# Redesigning a minibinder against a ParE-like toxin

Our target is a bacterial ParE-like toxin domain-containing protein.

Here is the target sequence: MKSETTEKFRLLFAAAPKDCQIRIRGAYRLWKKNPLHPSLRFKKVHPCLPIYSARVDLDWRAVGILEESTLIWFWVGPHQQYEALLKLLLNR

And here is the starting binder: SVEELFAQLSKSQMIKIMLAIFDLKFEAEDEEEEENEEEYLEKLLSAIEEKLGDKPKVAKGLKKVAKEYFEEMGAFEALDKLFDALMAVIDSQ

Backbone model:
Amino acid sequence: MKSETTEKFRLLFAAAPKDCQIRIRGAYRLWKKNPLHPSLRFKKVHPCLPIYSARVDLDWRAVGILEESTLIWFWVGPHQQYEALLKLLLNR
Amino acid sequence: SVEELFAQLSKSQMIKIMLAIFDLKFEAEDEEEEENEEEYLEKLLSAIEEKLGDKPKVAKGLKKVAKEYFEEMGAFEALDKLFDALMAVIDSQ
């Protein structure tokens, strides 16, 4: 599966704490090898759009959208902000 | 209506426009005290032109609506209103 990142994802990554940045890179490498790896909990999180989440660590999540066989990572952050993002995307 | 214009987009085009609006919404919320509304509008208009090249009448209509919304309510509210409209069309599909 091909992947890309948006500018916003890269800004969120750069703003993350250094230890979180390390874990985000680790999760990405694992996802590239095996997106079905159980620690990632890679799953569809929107009923109408092909939006997926992956687990970075206990608190942090990454979110992407599948566009023509490419997963576009557009968001990463802690769980509380992740829940707010899902509310924005699902029904507001 | 803007919803009727969005409904003419392919699913791929809807996703591309949604991502462009999403990125701009976060920039507008995190903006320092500077006025960057013209820059946000130009970025949105450029994305519409780039992503909708095969639908020039739809692109023209969406650019007109974007300009009207930015003038009427400013960048933050305009982007939020456009995002809401697009998501409503997506949810109705």

Nothing here has been assayed; every structure and every effect on binding is a model's prediction.

## 1. K11M/I15L/F26L

We begin on the binder's second helix. Lys11 grazes the target's Cys48 and Pro50, Ile15 rests against its Pro50, Ile65 and Glu67, and Phe26 leans on its Lys8.

Think of K11M/I15L/F26L as a predicted downgrade to binding. The model cannot place this design reliably, and we cannot yet say which change is responsible. The starting design remains our best so far, the incumbent.

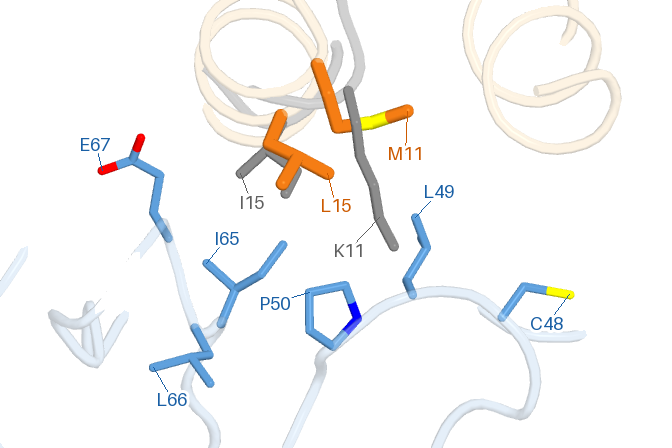
I15L and K11M near the target's Cys48, Pro50, Ile65 and Glu67, with old side chains in gray, new ones in orange and target residues in blue. In every panel, a dashed line is a polar contact in that particular model; the discussion ignores those that don't recur across predictions.

## 2. E39Q/I90L/D91A

The binder's Glu39, on helix 3, has no lasting contact with the target. On helix 5, Ile90 sits against the target's Leu49, while Asp91 brushes its His46, Cys48, Leu90 and Asn91.

If E39Q/I90L/D91A were made, binding would probably be improved, so this becomes the incumbent. Gln39 stays off the interface, the binder's Leu90 keeps the Leu49 contact, and Ala91 lightly touches Cys48 and Leu49. The binder's Met87 now reaches Leu49 too. Perhaps this greasy patch prefers uncharged neighbours, though no single change can claim the credit.

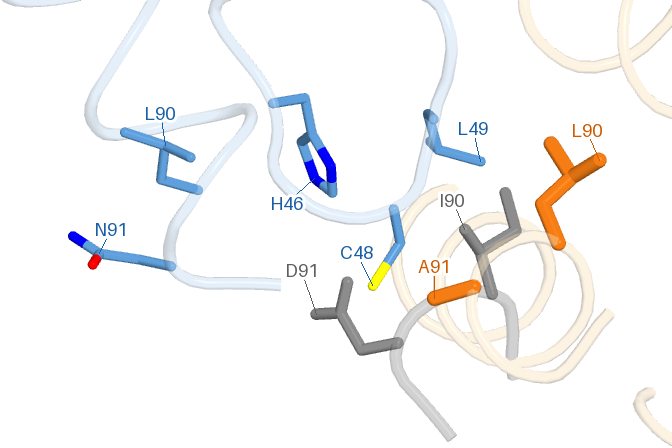
D91A and I90L beside the target's His46, Cys48 and Leu49.

## 3. D23E

Back on helix 2, the binder's Asp23 lies against the target's Lys8. Glutamate keeps the charge and adds a carbon.

Picture the target with the D23E variant, which is predicted to associate less readily than the incumbent. Glu23 still touches Lys8 and hydrogen-bonds to its backbone and to Thr6, but it also approaches the target's negative Glu7. Elsewhere, the binder's Ser12 gains the target's Glu68, and its Phe22 loses Trp75. Repulsion may offset the new bonds. We keep aspartate.

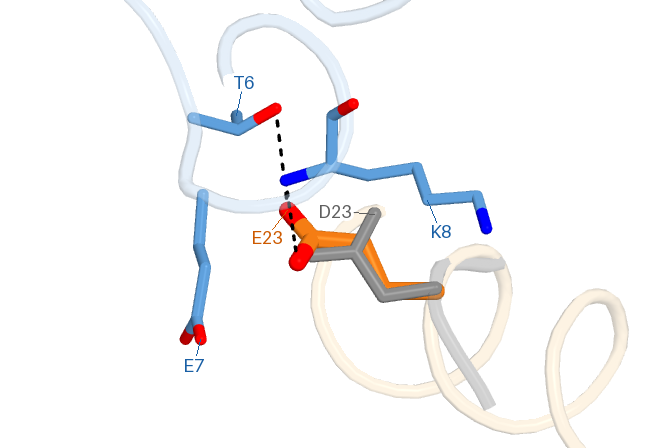
D23E with the target's Thr6, Glu7 and Lys8.

## 4. D30M

The binder's Asp30 forms a salt bridge with the target's Lys8 in the starting design, but has no steady partner in the incumbent.

Think of D30M as a downgrade to predicted binding, and Asp30 stays. Methionine finds no partner either. The binder's Ala91 settles onto the target's Cys48, but its Phe22, Phe83 and Met87 lose the target's Trp75, Leu88 and Leu89, respectively. Nothing local explains those distant shifts.

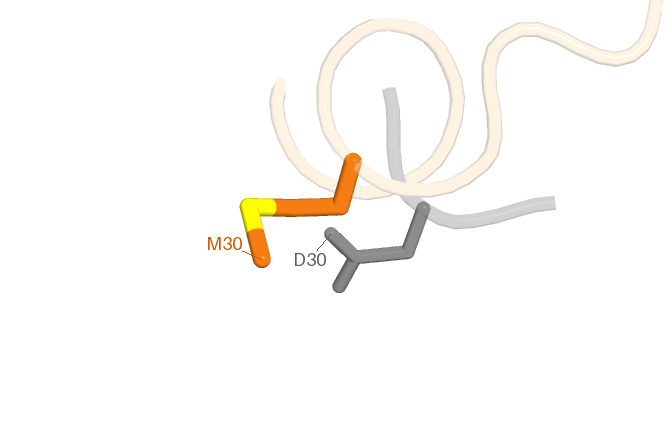
D30M, with no target residue close enough to be drawn.

## 5. I15Q

The binder's Ile15 lies on the target's Ile65 and Glu67. Glutamine offers a longer, polar side chain.

If I15Q were made, binding would probably be severely compromised. No dependable bound structure emerges. An amide is plausibly a poor substitute for a branched hydrocarbon against Ile65, and we keep isoleucine.

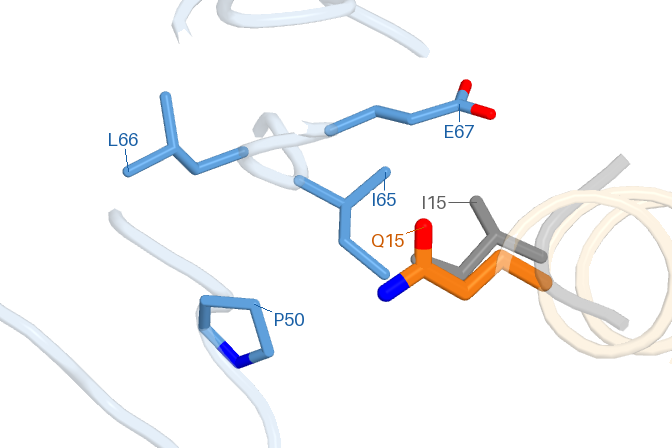
I15Q near the target's Pro50, Ile65, Leu66 and Glu67.

## 6. I15L

Now take the same binder Ile15, against the target's Ile65 and Glu67, and simply move its branch one carbon outward.

The I15L variant is predicted to associate far less readily than the incumbent, which stands. Again the model cannot settle on a placement. Leucine is about as hydrophobic as isoleucine, so shape seems to matter here as well as polarity. This change alone could account for design 1.

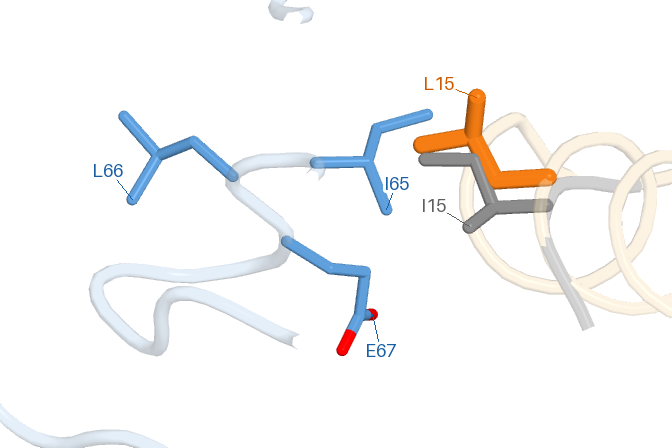
I15L against the target's Ile65, Leu66 and Glu67.

## 7. F83V

On helix 5, the binder's Phe83 rests on the target's Leu88. Valine is still nonpolar, but much smaller.

Think of F83V as a computed downgrade to binding. Val83 makes no steady contact. The binder's Phe22 picks up the target's Leu88 and Leu89 while giving up Phe74 and Trp75, and its Leu19 loses Ile72. It looks as though Phe22 shifts toward the vacancy and unsettles helix 2. Phe83 stays.

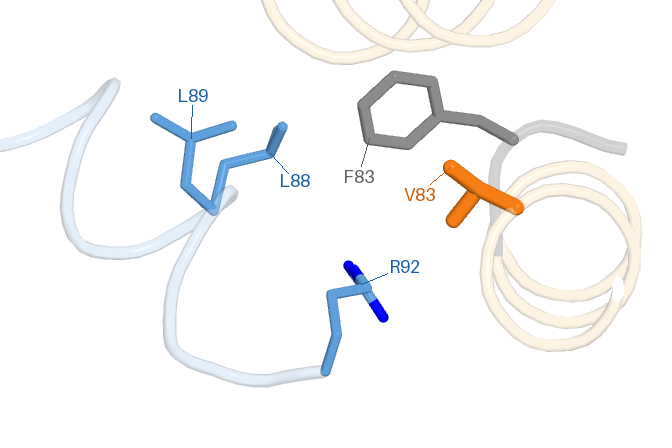
F83V facing the target's Leu88, Leu89 and Arg92.

## 8. K16R

The binder's Lys16, on helix 2, only just reaches the target's Glu67. Arginine carries the same charge on a different head group.

If K16R were made, binding would probably be greatly improved, and we have a new incumbent. Arg16 lies along Glu67 and forms salt bridges with both it and the target's Glu4, although the binder's Phe22 loses Trp75. The likely reason is that the broad guanidinium group can engage carboxylates in ways lysine's small amine cannot.

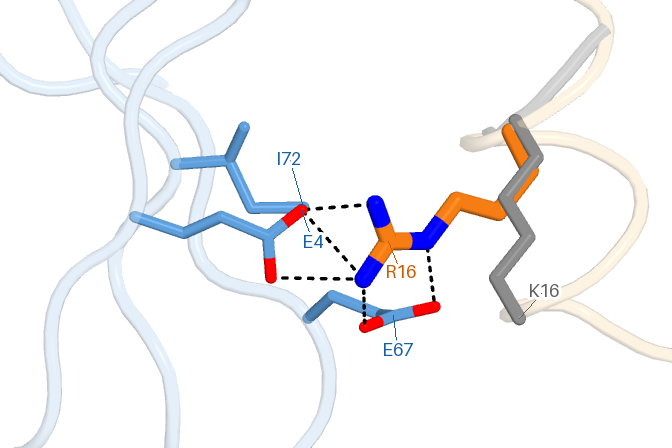
K16R with the target's Glu4, Glu67 and Ile72.

## 9. D30K

We return to the binder's Asp30, still without a stable target contact, and reverse its charge.

Picture the D30K variant meeting the target: it is expected to associate about as readily as the incumbent, so we keep Asp30. Lys30 also stays clear, while the binder's Lys25 gains the target's Leu88. Given the methionine result, this position may simply suit a charged residue of either sign.

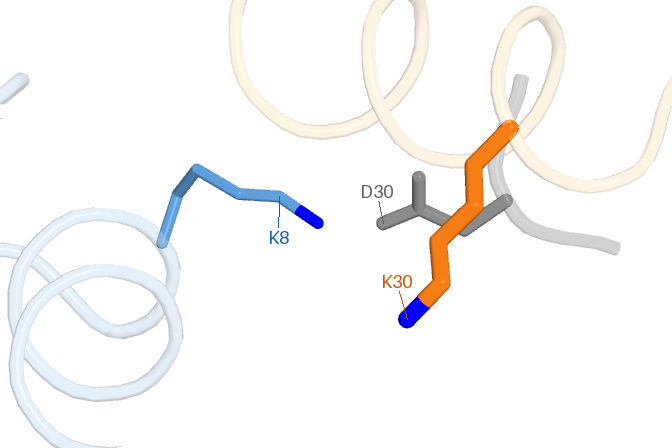
D30K with the target's Lys8.

## 10. L90I

The binder's Leu90 sits on the target's Leu49. This change restores the starting isoleucine.

Think of L90I as a downgrade to modelled binding, so leucine stays. Ile90 still touches Leu49, and the binder's Phe83 even gains the target's Leu89, so the contacts do not explain it. Leucine may fit better or favor the helix more. Either way, I90L probably contributed to design 2.

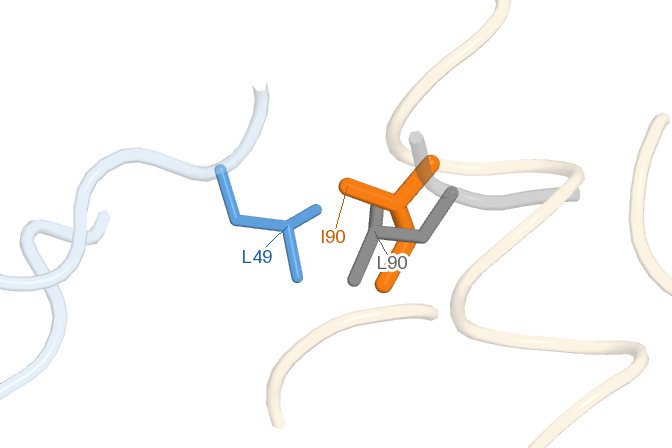
L90I against the target's Leu49.

## 11. L19F

The binder's Leu19, on helix 2, nestles among the target's Thr6 and its strand residues Ile65, Ile72 and Phe74. Here it becomes an aromatic ring.

If L19F were made, binding would probably be badly compromised. The model finds no convincing complex. Leucine presumably fills this hollow already, leaving no room for a rigid ring, and we keep it.

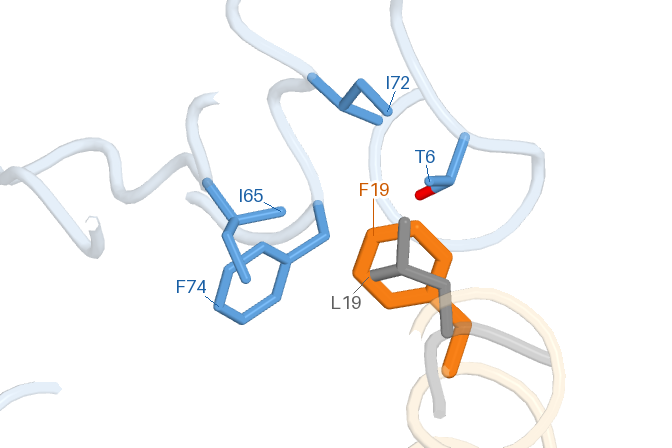
L19F among the target's Thr6, Ile65, Ile72 and Phe74.

## 12. L19Y

Next, the binder's Leu19, among those same target residues, becomes tyrosine, whose hydroxyl can form hydrogen bonds.

The L19Y variant is predicted to associate far less readily than the incumbent. Its placement is again uncertain. The hydroxyl offers no rescue, which fits the idea that the ring is too bulky. Leu19 stays.

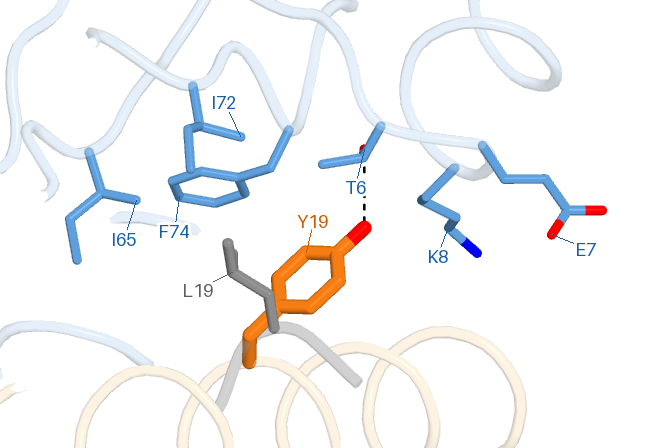
L19Y near the target's Thr6, Glu7, Lys8, Ile65, Ile72 and Phe74.

## 13. D23N

In the incumbent, the binder's Asp23 skims the target's Thr6, Glu7 and Lys8. Asparagine keeps its size and removes its charge.

Think of D23N as a predicted downgrade to binding. Asn23 rests on Lys8, and the binder's Glu27 is no longer close to the target's like-charged Glu7. Both sound helpful, so the contacts leave this unexplained. Perhaps a short acid, which we retain, best complements Lys8 without crowding Glu7.

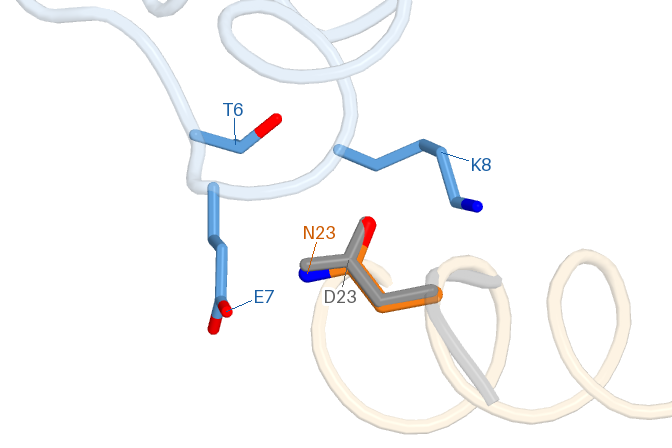
D23N beside the target's Thr6, Glu7 and Lys8.

## 14. I15F

The binder's Ile15, still against the target's Ile65 and Glu67, now becomes a larger hydrophobic residue.

If I15F were made, binding would probably be heavily compromised. There is no trustworthy bound arrangement to inspect. Glutamine, leucine and phenylalanine all lack isoleucine's branch next to the backbone, which suggests a site fitted to that compact shape. Ile15 stays.

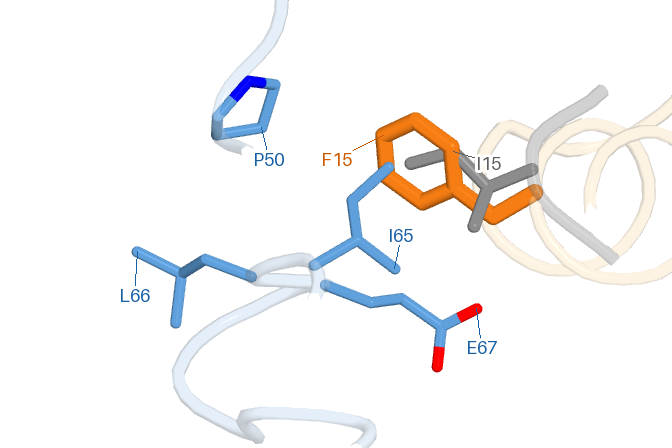
I15F near the target's Pro50, Ile65, Leu66 and Glu67.

## 15. R16Y/M87R/A88G

The binder's Arg16 pairs with the target's Glu4 and Glu67, its Met87 lies on the target's Leu49 and Leu89, and its Ala88 has no regular contact.

Picture the R16Y/M87R/A88G variant, which is computed to associate far less readily than the incumbent. The model cannot position it with confidence. Losing the salt bridges, putting charge between leucines and loosening a helix with glycine could each hurt, but we cannot separate them. None is kept.

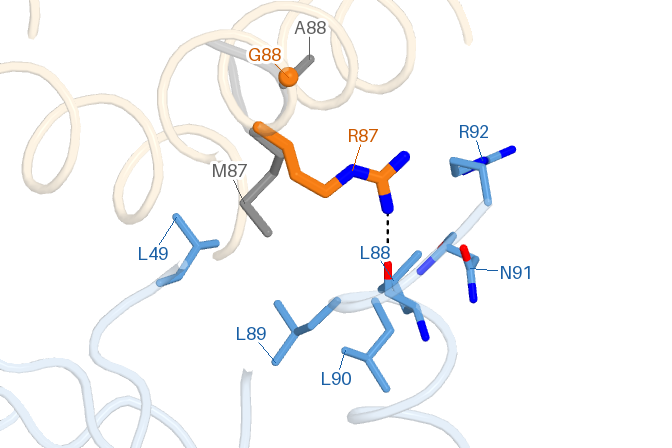
M87R and A88G near the target's Leu49, Leu88, Leu89 and Arg92.

## 16. M18Y/L19W/D23H

All of these sit on the binder's helix 2. Met18 grazes the target's Ile65, Leu19 contacts its Thr6, Ile65, Ile72 and Phe74, and Asp23 brushes its Thr6, Glu7 and Lys8.

Think of M18Y/L19W/D23H as a major downgrade to predicted binding, leaving the incumbent in place. No reliable complex forms in the model. Tryptophan is the natural suspect, since smaller rings already fare badly at position 19, so we learn little about the other changes.

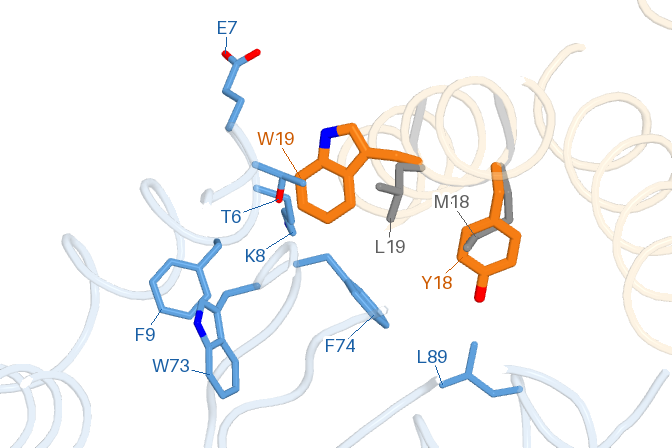
L19W and M18Y, laid onto the earlier design's pose, near the target's Thr6, Lys8, Phe9, Trp73, Phe74 and Leu89.

## 17. M18F

Now we change only the binder's Met18, with its glancing touch on the target's Ile65.

If M18F were made, binding would probably be improved, and this becomes the incumbent. Phe18 fits against the target's Ile65, Phe74 and Leu89. The binder's Phe83 gains Leu89, its Ala91 gains Cys48, and its Glu27 is no longer near the target's Glu7. The ring seems to fill nonpolar space that methionine leaves empty, whereas next door at position 19 there appears to be none to spare.

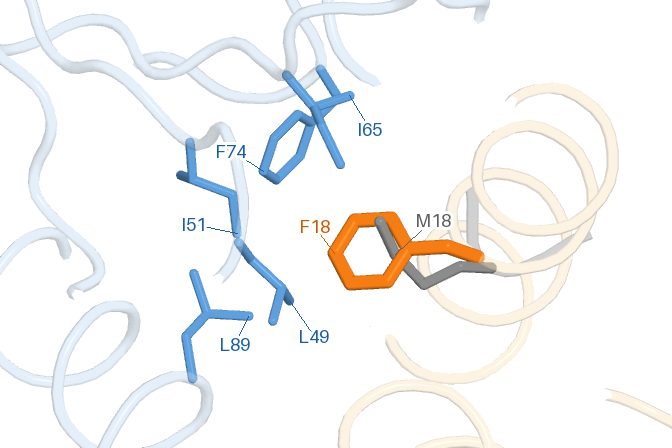
M18F among the target's Leu49, Ile51, Ile65, Phe74 and Leu89.

## 18. D23E/L86V/M87E

The binder's Asp23 lightly touches the target's Thr6, Glu7 and Lys8. Its Leu86 has no steady target contact, and its Met87 lies across the target's Leu49, Leu89 and Arg92.

The D23E/L86V/M87E variant is expected to associate far less readily than the incumbent, which we keep. Glu23 hydrogen-bonds to Thr6 and rests on Thr6 and Lys8, while Val86 stays off the target. Glu87 retains Leu49 and Arg92 but loses Leu89. The binder's Phe18 trades the target's Phe74 and Leu89 for Leu49, its Leu19 loses Thr6, and its Phe83 gains Arg92. A charge at position 87 may disrupt the hydrophobic cluster, but D23E is already unfavorable alone, and Val86 could contribute.

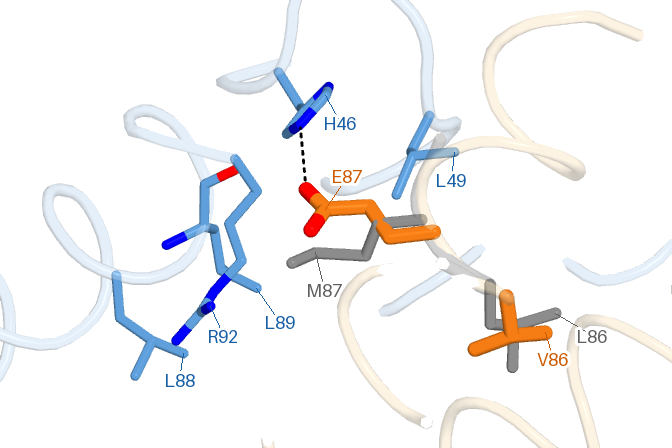
M87E and L86V near the target's His46, Leu49, Leu88, Leu89 and Arg92.

## What this target wants

Our best design overall is design 17, carrying K16R/M18F/E39Q/I90L/D91A. It is predicted to bind far better than the starting design, and the model is confident of its interface.

Here is its sequence: SVEELFAQLSKSQMIRIFLAIFDLKFEAEDEEEEENEEQYLEKLLSAIEEKLGDKPKVAKGLKKVAKEYFEEMGAFEALDKLFDALMAVLASQ

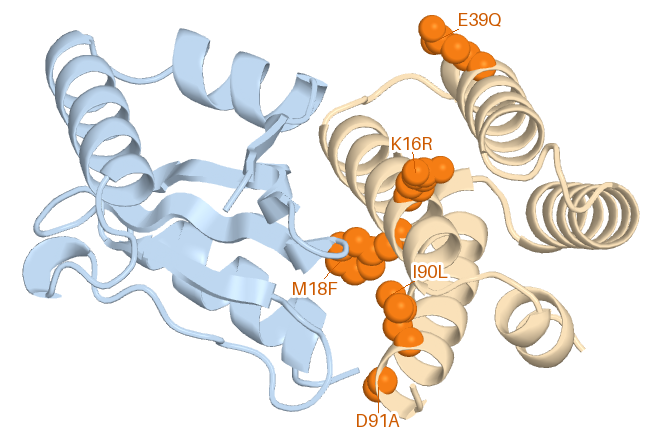
The whole final complex, with the target pale blue, the binder pale orange and the side chains that differ from the start as orange spheres.

The predictions favor closely fitted hydrophobic side chains on binder helix 2, over the target's Ile65, Ile72 and Phe74. That means branched isoleucine at 15, phenylalanine at 18 and leucine at 19. The binder's Phe22 and Phe26 extend this surface, though neither is changed on its own.

On helix 5, they favor a large nonpolar side chain at 83 and leucine at 90, facing the target's Leu89 and Leu49. Methionine at 87 and alanine at 91 look well suited too, on less direct evidence.

Around the rim, the predictions favor arginine at binder position 16, pairing with the target's Glu67, and short, acidic aspartate at 23. The binder's Ser12 also hydrogen-bonds to Glu67, and its Asp80 and Asp84 pair with the target's Arg92, although those positions go untested.

They argue against reshaping position 15, putting rings at 19, shrinking 83, placing methionine at 30 and, more tentatively, adding charge at 87. Above all, they favor adding bulk where the binder hardly reaches the target, and preserving the shapes that already fit.